# Tuning a nanobody against a DUF2267 protein

Our target was a DUF2267 domain-containing protein from Hyphomicrobiales.

Target sequence: MAQLRMFAEEAPPPPAATVDPERVRRKLAAFLAEVRESGAQGLSLERRRLIETVVPQMTRWLPKDEAERTRKAFSEALAA

Starting nanobody, numbered sequentially along the chain: EVQLVESGGGLVQAGGSLRLSCVASGITSDLDLMAWYRQPPGNERDWVATIFDGDTNYADSVKGRFTVSRDNAKNTLYLQMNSLEPEDTATYYCWDIDADIWGQGTLVTVSS

Here is the predicted structure of the unmutated complex.
């Protein structure tokens, strides 16, 4: 809980969250399917780097254990 | 199909500001998951910013200087660039991540 607060200083409250975890799950599932169907070598370098960039950003909206499992699944799929 | 057109690039002095636009057209574009990338001369494209719904993320080199915003009524994504530095010189691209579509790019040149 403490790490979820914005450091030790008081910050203005963030805007109301607009990101739905189920939308996150659907988009991540689609990305993971894309990686698995194409294989790491079937993705362009740019597409691969994009996925590697956005997956950590999107998993922040998921529960911690689910986020870790999801990032590991992507690491495995990209290594295959 | 989705089409993206970037605009707003040009020559600007260091310390100046520019606002880039990325206009989306097409049946399925909702600008839900978009990114800005830039390609400095002679280099690969580097990530600049991502917007997913209302969540924005920025590369460390541009945090506090660049802001992404979206106008859904105009199907337009913006990149406000302030305190520009010569190292910001690049062709800037928007990317519709779900459609895997890039725009043609708009050139930003920052002179010292």
């Amino acid at each position: 809980m403490a790490q979820l607060r914005m450091f030790a200083e008081e910050a203005p409250p963030p805007p109301a969250a607009t990101v739905d975890p189920e939308r996150v799950r659907r988009k991540l599932a689609a990305f993971l399917a894309e990686v698995r169907e194409s294989g790491a070598q079937g993705l362009s370098l740019e597409r691969r780097r994009l996925i590697e960039t956005v997956v950590p950003q999107m998993t922040r909206w998921l529960p911690k254990d689910e986020a870790e499992r999801t990032r590991k699944a992507f690491s495995e799929a990209l290594a295959a | 199909e989705v089409q993206l057109v970037e605009s707003g690039g040009g020559l600007v002095q260091a310390g100046g500001s520019l606002r880039l636009s990325c206009v989306a057209s097409g049946i399925t574009s909702d600008l839900d998951l978009m990114a800005w990338y830039r390609q400095p001369p002679g280099n690969e494209r580097d990530w600049v910013a991502t917007i997913f719904d209302g969540d924005t993320n920025y590369a460390d080199s541009v945090k506090g200087r660049f802001t992404v915003s979206r106008d859904n009524a105009k199907n337009t994504l913006y990149l406000q660039m302030n305190s520009l530095e010569p190292e910001d010189t690049a062709t800037y691209y928007c990317w519709d991540i779900d459609a895997d579509i890039w725009g043609q790019g708009t050139l930003v040149t920052v002179s010292s």

Every structure and binding effect here was predicted by a model, and none was measured.

## The CDR2 and CDR3 loops

We began with F52L in CDR2, where the binder's Phe52 rested against target Val19, Val24, Lys27 and Met58. The mutation was expected to enhance affinity, and this mutant became our baseline. Leu52 kept the two valines and reached target Trp61, so the smaller side chain may have fitted this hydrophobic patch more comfortably.

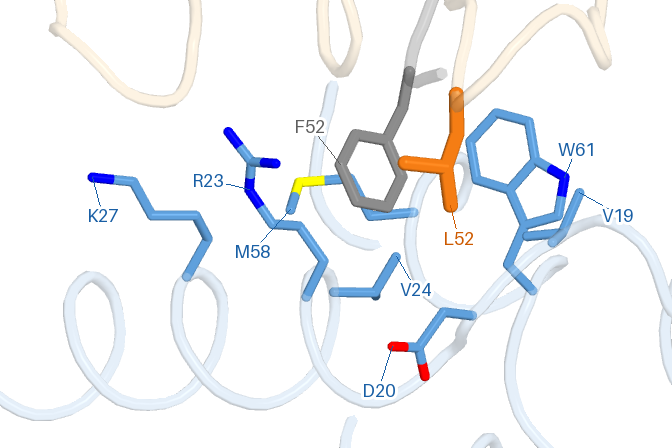
F52L, with the old side chain in gray, the new in orange, and target residues including Val19, Val24 and Trp61 in blue. Throughout, dashed lines are the polar contacts of just the one model drawn; the description keeps to bonds found in a majority of the models.

Next came D100L in CDR3, replacing an aspartate that formed a salt bridge with target Arg47. It came out far behind in the prediction. No reliable binding pose emerged, plausibly because leucine offered the arginine no opposite charge.

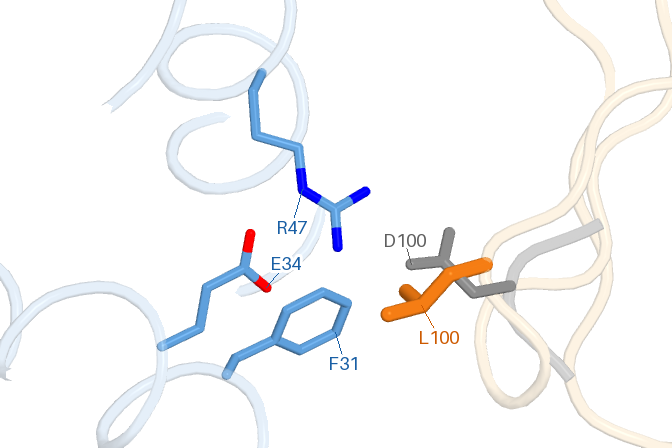
D100L beside target Phe31, Glu34 and Arg47.

D98Q+D100E changed two aspartates, paired respectively with target Arg23 and Arg47. Together they were predicted to destabilize the complex severely, and again the binder could not be placed with confidence. One mutation removed a charge and the other lengthened an acidic side chain; either could have been responsible.

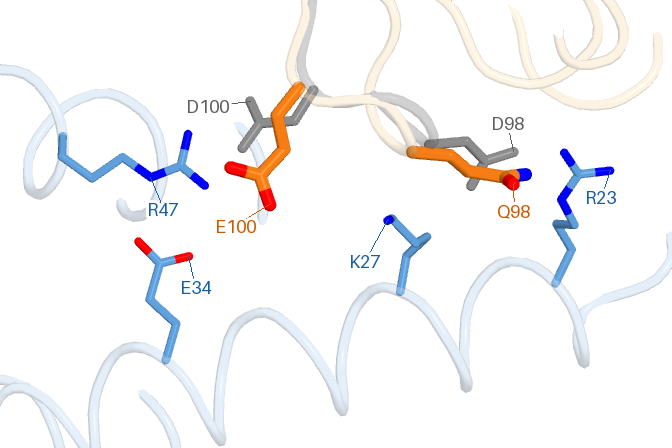
D98Q+D100E laid onto the baseline pose, near target Arg23, Lys27 and Arg47.

## CDR1 and CDR2

In L33R+N57H, the old Leu33 had grazed target Lys27 and Met58, while Asn57 had hydrogen-bonded to target Gln57 and leaned on Arg60. The pair was expected to reduce affinity sharply. The model settled on no dependable pose. An arginine beside a basic target surface may have been repelled, but we could not separate that from the loss of the asparagine.

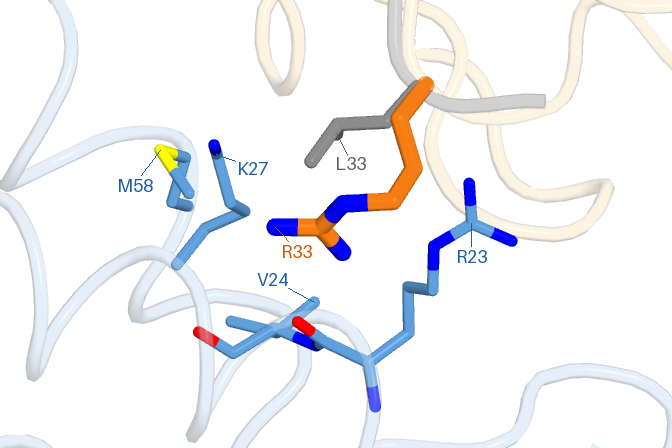
L33R laid onto the baseline pose, near target Arg23, Lys27 and Met58.

T56V altered a threonine that only brushed target Arg60. This mutant came out behind in the prediction. Val56, similar in size but lacking the hydroxyl, held no lasting contact with the target, and the contacts did not explain the setback.

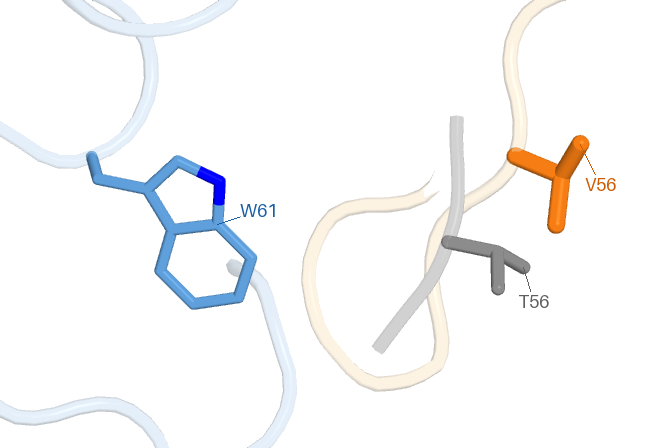
T56V with target Trp61.

What about L33Y, an aromatic ring in place of the leucine that skimmed target Lys27 and Met58? Predicted affinity hardly moved, so we kept leucine. Tyr33 lay against target Arg23, Val24 and Met58, but the binder's Leu52 lost target Val19. Gains and losses may have cancelled.

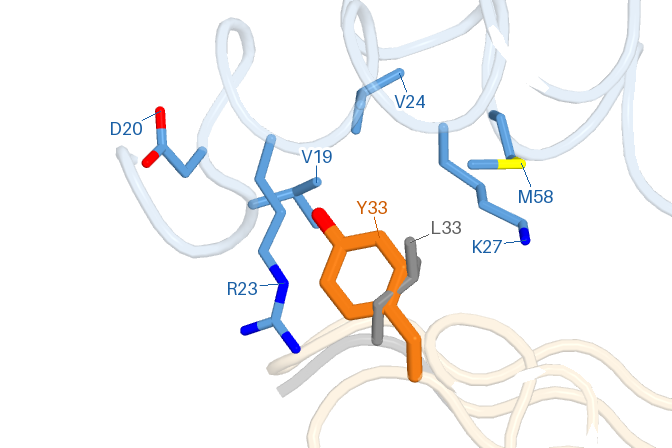
L33Y among target Arg23, Val24, Lys27 and Met58.

L52P replaced the leucine touching target Val19, Val24 and Trp61. It finished about level in the prediction, and the baseline stood. Proline retained Val19 and Trp61, while the binder's Asp32 and Leu33 picked up contacts that perhaps made up for the rest.

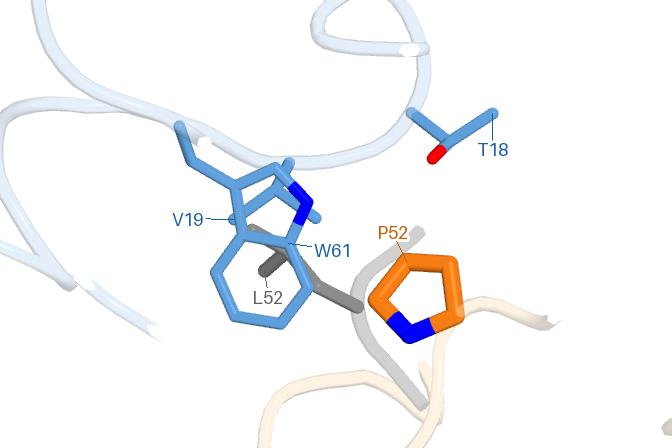
L52P near target Thr18, Val19 and Trp61, with the old binder laid onto the new pose.

Then N57L removed the amide that bonded to target Gln57 and sat against Arg60. It was predicted to destabilize the complex greatly. Leu57 touched target Gln57 and Trp61, but its side chain could not hydrogen-bond, and the binder's Asp55 lost its salt bridge to target Arg60. This edge of the site seemed to prefer a polar partner.

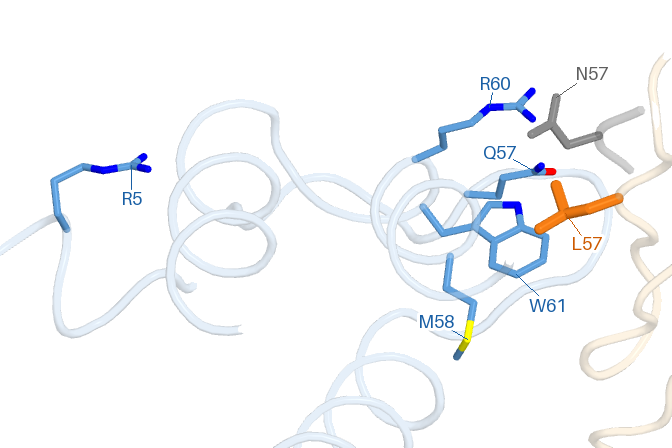
N57L beside target Gln57, Arg60 and Trp61.

I51V trimmed one carbon from a residue at the very fringe of target Trp61. Modelled affinity was greatly reduced. Val51 had no persistent target contact, and the binder's Asp55 and Asp98 lost their respective bridges to target Arg60 and Arg23, though Asp98 found target Lys27. Isoleucine may have supported CDR2 from within, as its direct contact explained little.

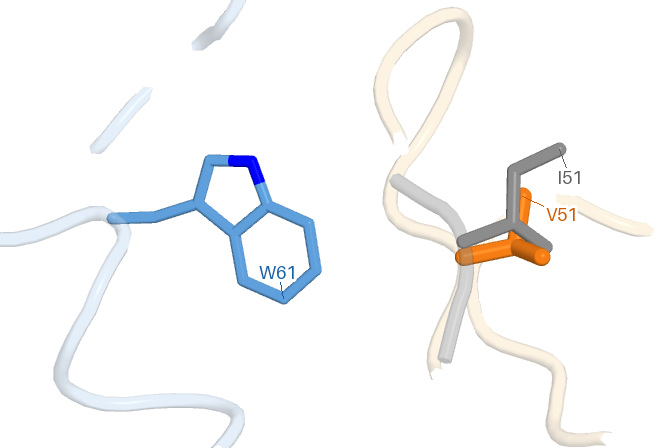
I51V with target Trp61.

## CDR3 and CDR2 along the target helices

I97Y changed a CDR3 isoleucine nestled against target Phe31 and Met58. The mutant fell behind in the prediction. Tyr97 kept Phe31 and met target Lys27, hydrogen-bonding to its backbone, but left Met58. The binder's Asn57 also lost its interactions with target Gln57 and Arg60, suggesting that the larger ring had shifted the interface.

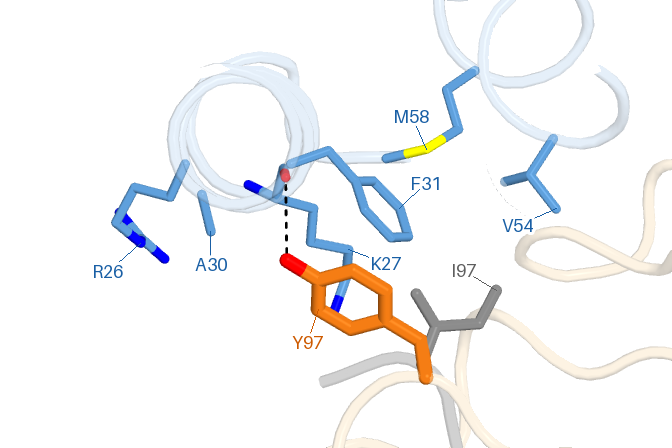
I97Y among target Lys27, Phe31 and Met58.

D98S took away the charge that paired with target Arg23. Affinity was expected to stay much the same, and serine was not carried forward. Ser98 hydrogen-bonded to the same arginine, so the salt bridge appeared dispensable.

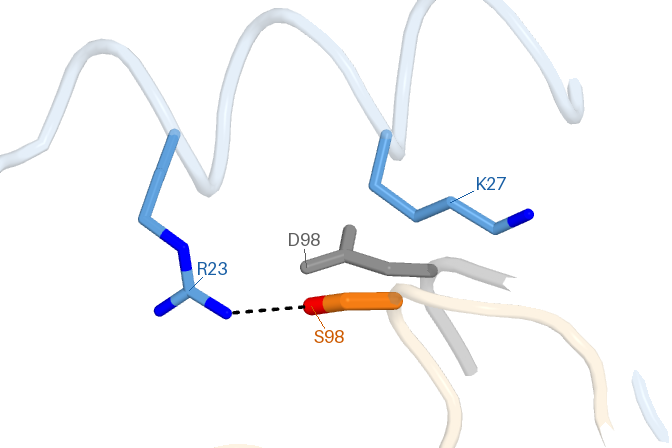
D98S beside target Arg23 and Lys27.

D53G+D98F replaced both Asp53, which lightly touched target Thr18, Val19 and Asp20, and Asp98, the partner of target Arg23. This combination was predicted to stabilize the complex and became the baseline. Gly53 only grazed target Trp61, whereas Phe98 spread across target Val19, Arg23, Val24 and Lys27. Remember that arginine and lysine have long hydrocarbon stems, which a ring can cover along with the valines. That offered a plausible reason, although this mutant alone could not divide the credit.

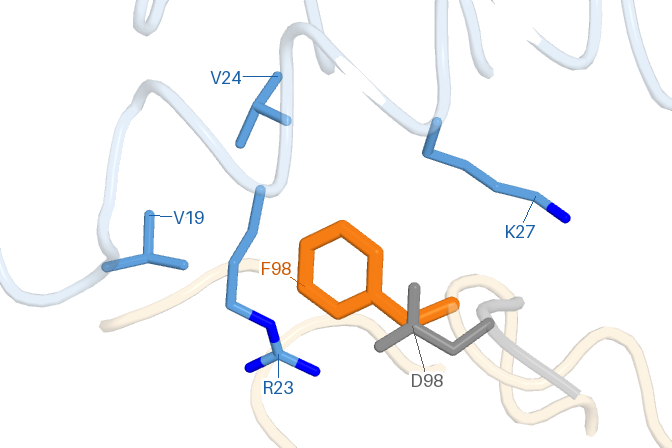
D98F against target Val19, Arg23, Val24 and Lys27.

On that background, L52F restored the original ring where leucine now touched target Val19 and Trp61. The prediction was essentially a tie, so Leu52 stayed. This time Phe52 met target Val54, Gln57 and Met58, a largely different set from before. Leucine's earlier advantage therefore seemed to depend on its surroundings.

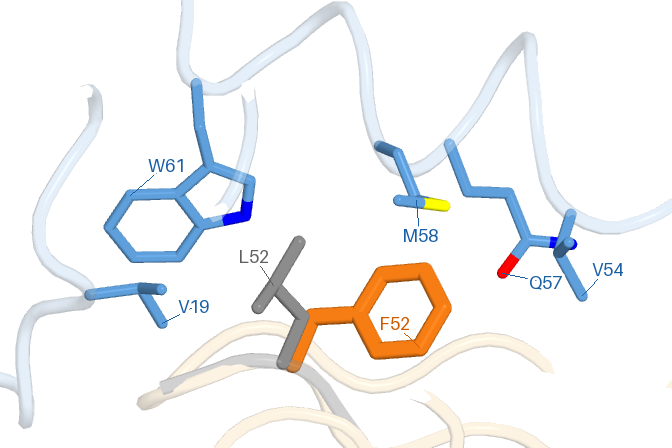
L52F near target Val54, Gln57, Met58 and Trp61.

L52V+D100E shortened that same leucine and lengthened Asp100, which now bridged target Lys27 and Arg47 close to the like-charged Glu34. The pair was expected to reduce affinity. Val52 contacted target Met58 and Trp61, and Glu100 kept both bridges, but the binder's Trp95 lost target Phe31. Either change in length might have disturbed the fit.

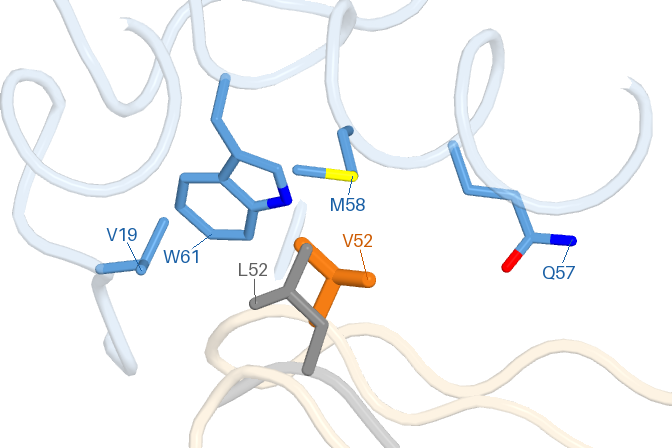
L52V near target Val19, Met58 and Trp61.

W95E put an acid in place of the tryptophan covering target Phe31 and Leu50. It came out far behind in the prediction. Glu95 scarcely reached target Arg47 and Leu50, and the binder's Trp102 also lost hold of Leu50. A smaller, charged side chain was probably a poor match for this hydrophobic surface.

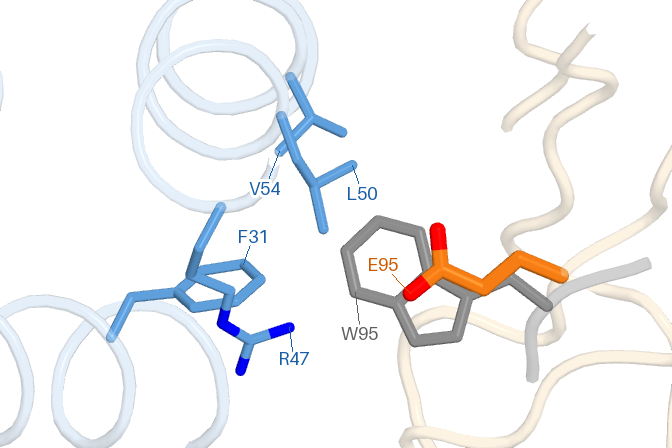
W95E among target Phe31, Arg47, Leu50 and Val54.

## The surface around target Arg23

L33H exchanged the CDR1 leucine, by now resting on target Met58, for histidine. The mutant came out ahead in the prediction, and we adopted it as the baseline. His33 made only glancing contact with target Arg23, which did not explain the gain. The benefit may have been indirect: the binder's Arg45 gained a backbone hydrogen bond with target Glu46, while its Leu52 and Asp55 settled against target Gln57 and Trp61, respectively.

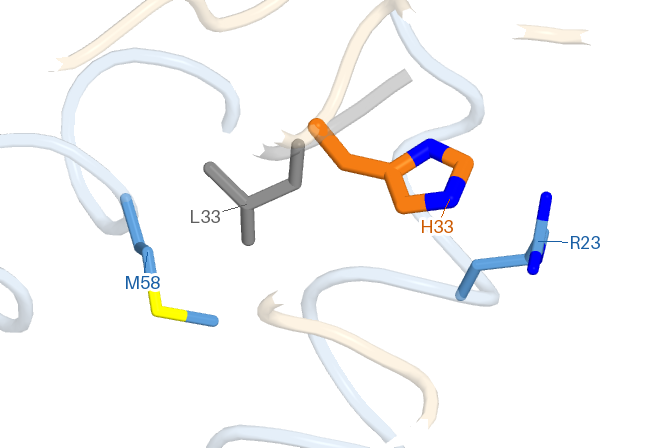
L33H with target Arg23 and Met58.

F98D returned aspartate to the position where phenylalanine covered target Val19, Arg23, Val24 and Lys27. The reversal was predicted to destabilize the complex, so Phe98 remained. Asp98 recovered the salt bridge to Arg23 but gave up the broad packing. Because the binder's Gly53 was unchanged, this comparison supported a contribution from the ring itself.

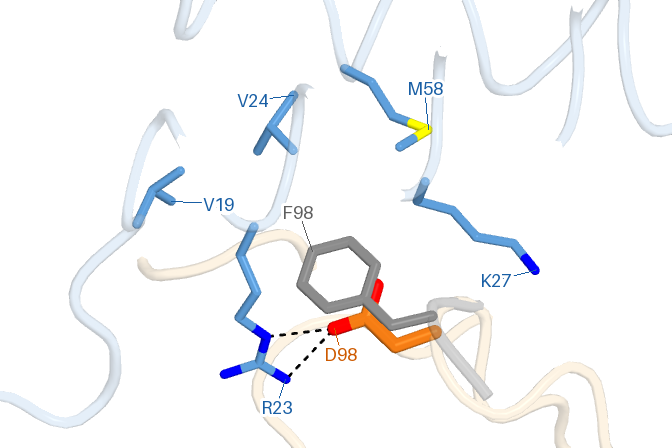
F98D beside target Val19, Arg23, Val24 and Lys27.

## The whole interface

Our best design carried L33H+F52L+D53G+D98F. It came out far ahead of the start in the prediction, with a confidently modelled interface.

Final sequence: EVQLVESGGGLVQAGGSLRLSCVASGITSDLDHMAWYRQPPGNERDWVATILGGDTNYADSVKGRFTVSRDNAKNTLYLQMNSLEPEDTATYYCWDIFADIWGQGTLVTVSS

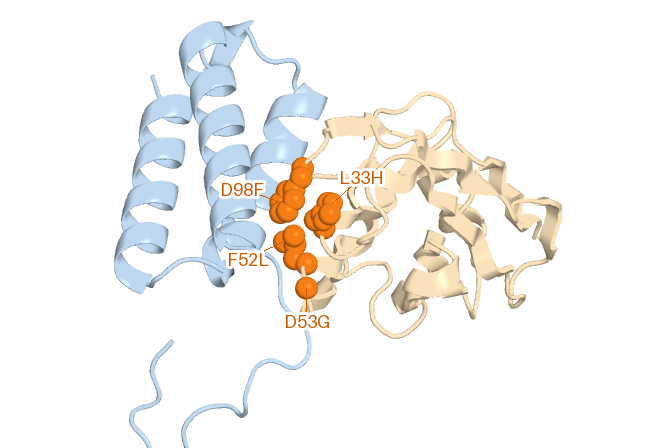
The final complex, with the target in pale blue, the binder in pale orange and the mutated side chains as orange spheres.

So what did this target want? The predictions favored a hydrophobic CDR3 face: Trp95 over target Phe31, Leu50 and Val54, Ile97 against target Phe31 and Met58, and Phe98 across the patch around target Val24. Framework aromatics Tyr37, Trp47 and Trp102 extended that coverage around target Leu50 and Thr53.

At the edges, the predictions favored polar partners, with Asn57 meeting target Gln57 and Arg60, and Asp100 between target Lys27 and Arg47. Binder position 52 tolerated several nonpolar shapes, none surpassing leucine. Histidine was favored at position 33 for unclear reasons, and Gly53 was never tested alone.

The mutations to avoid, by these predictions, were an acid at binder position 95, tyrosine at 97, leucine at 57 or 100, and valine at 51 or 56, where even residues that hardly met the target mattered.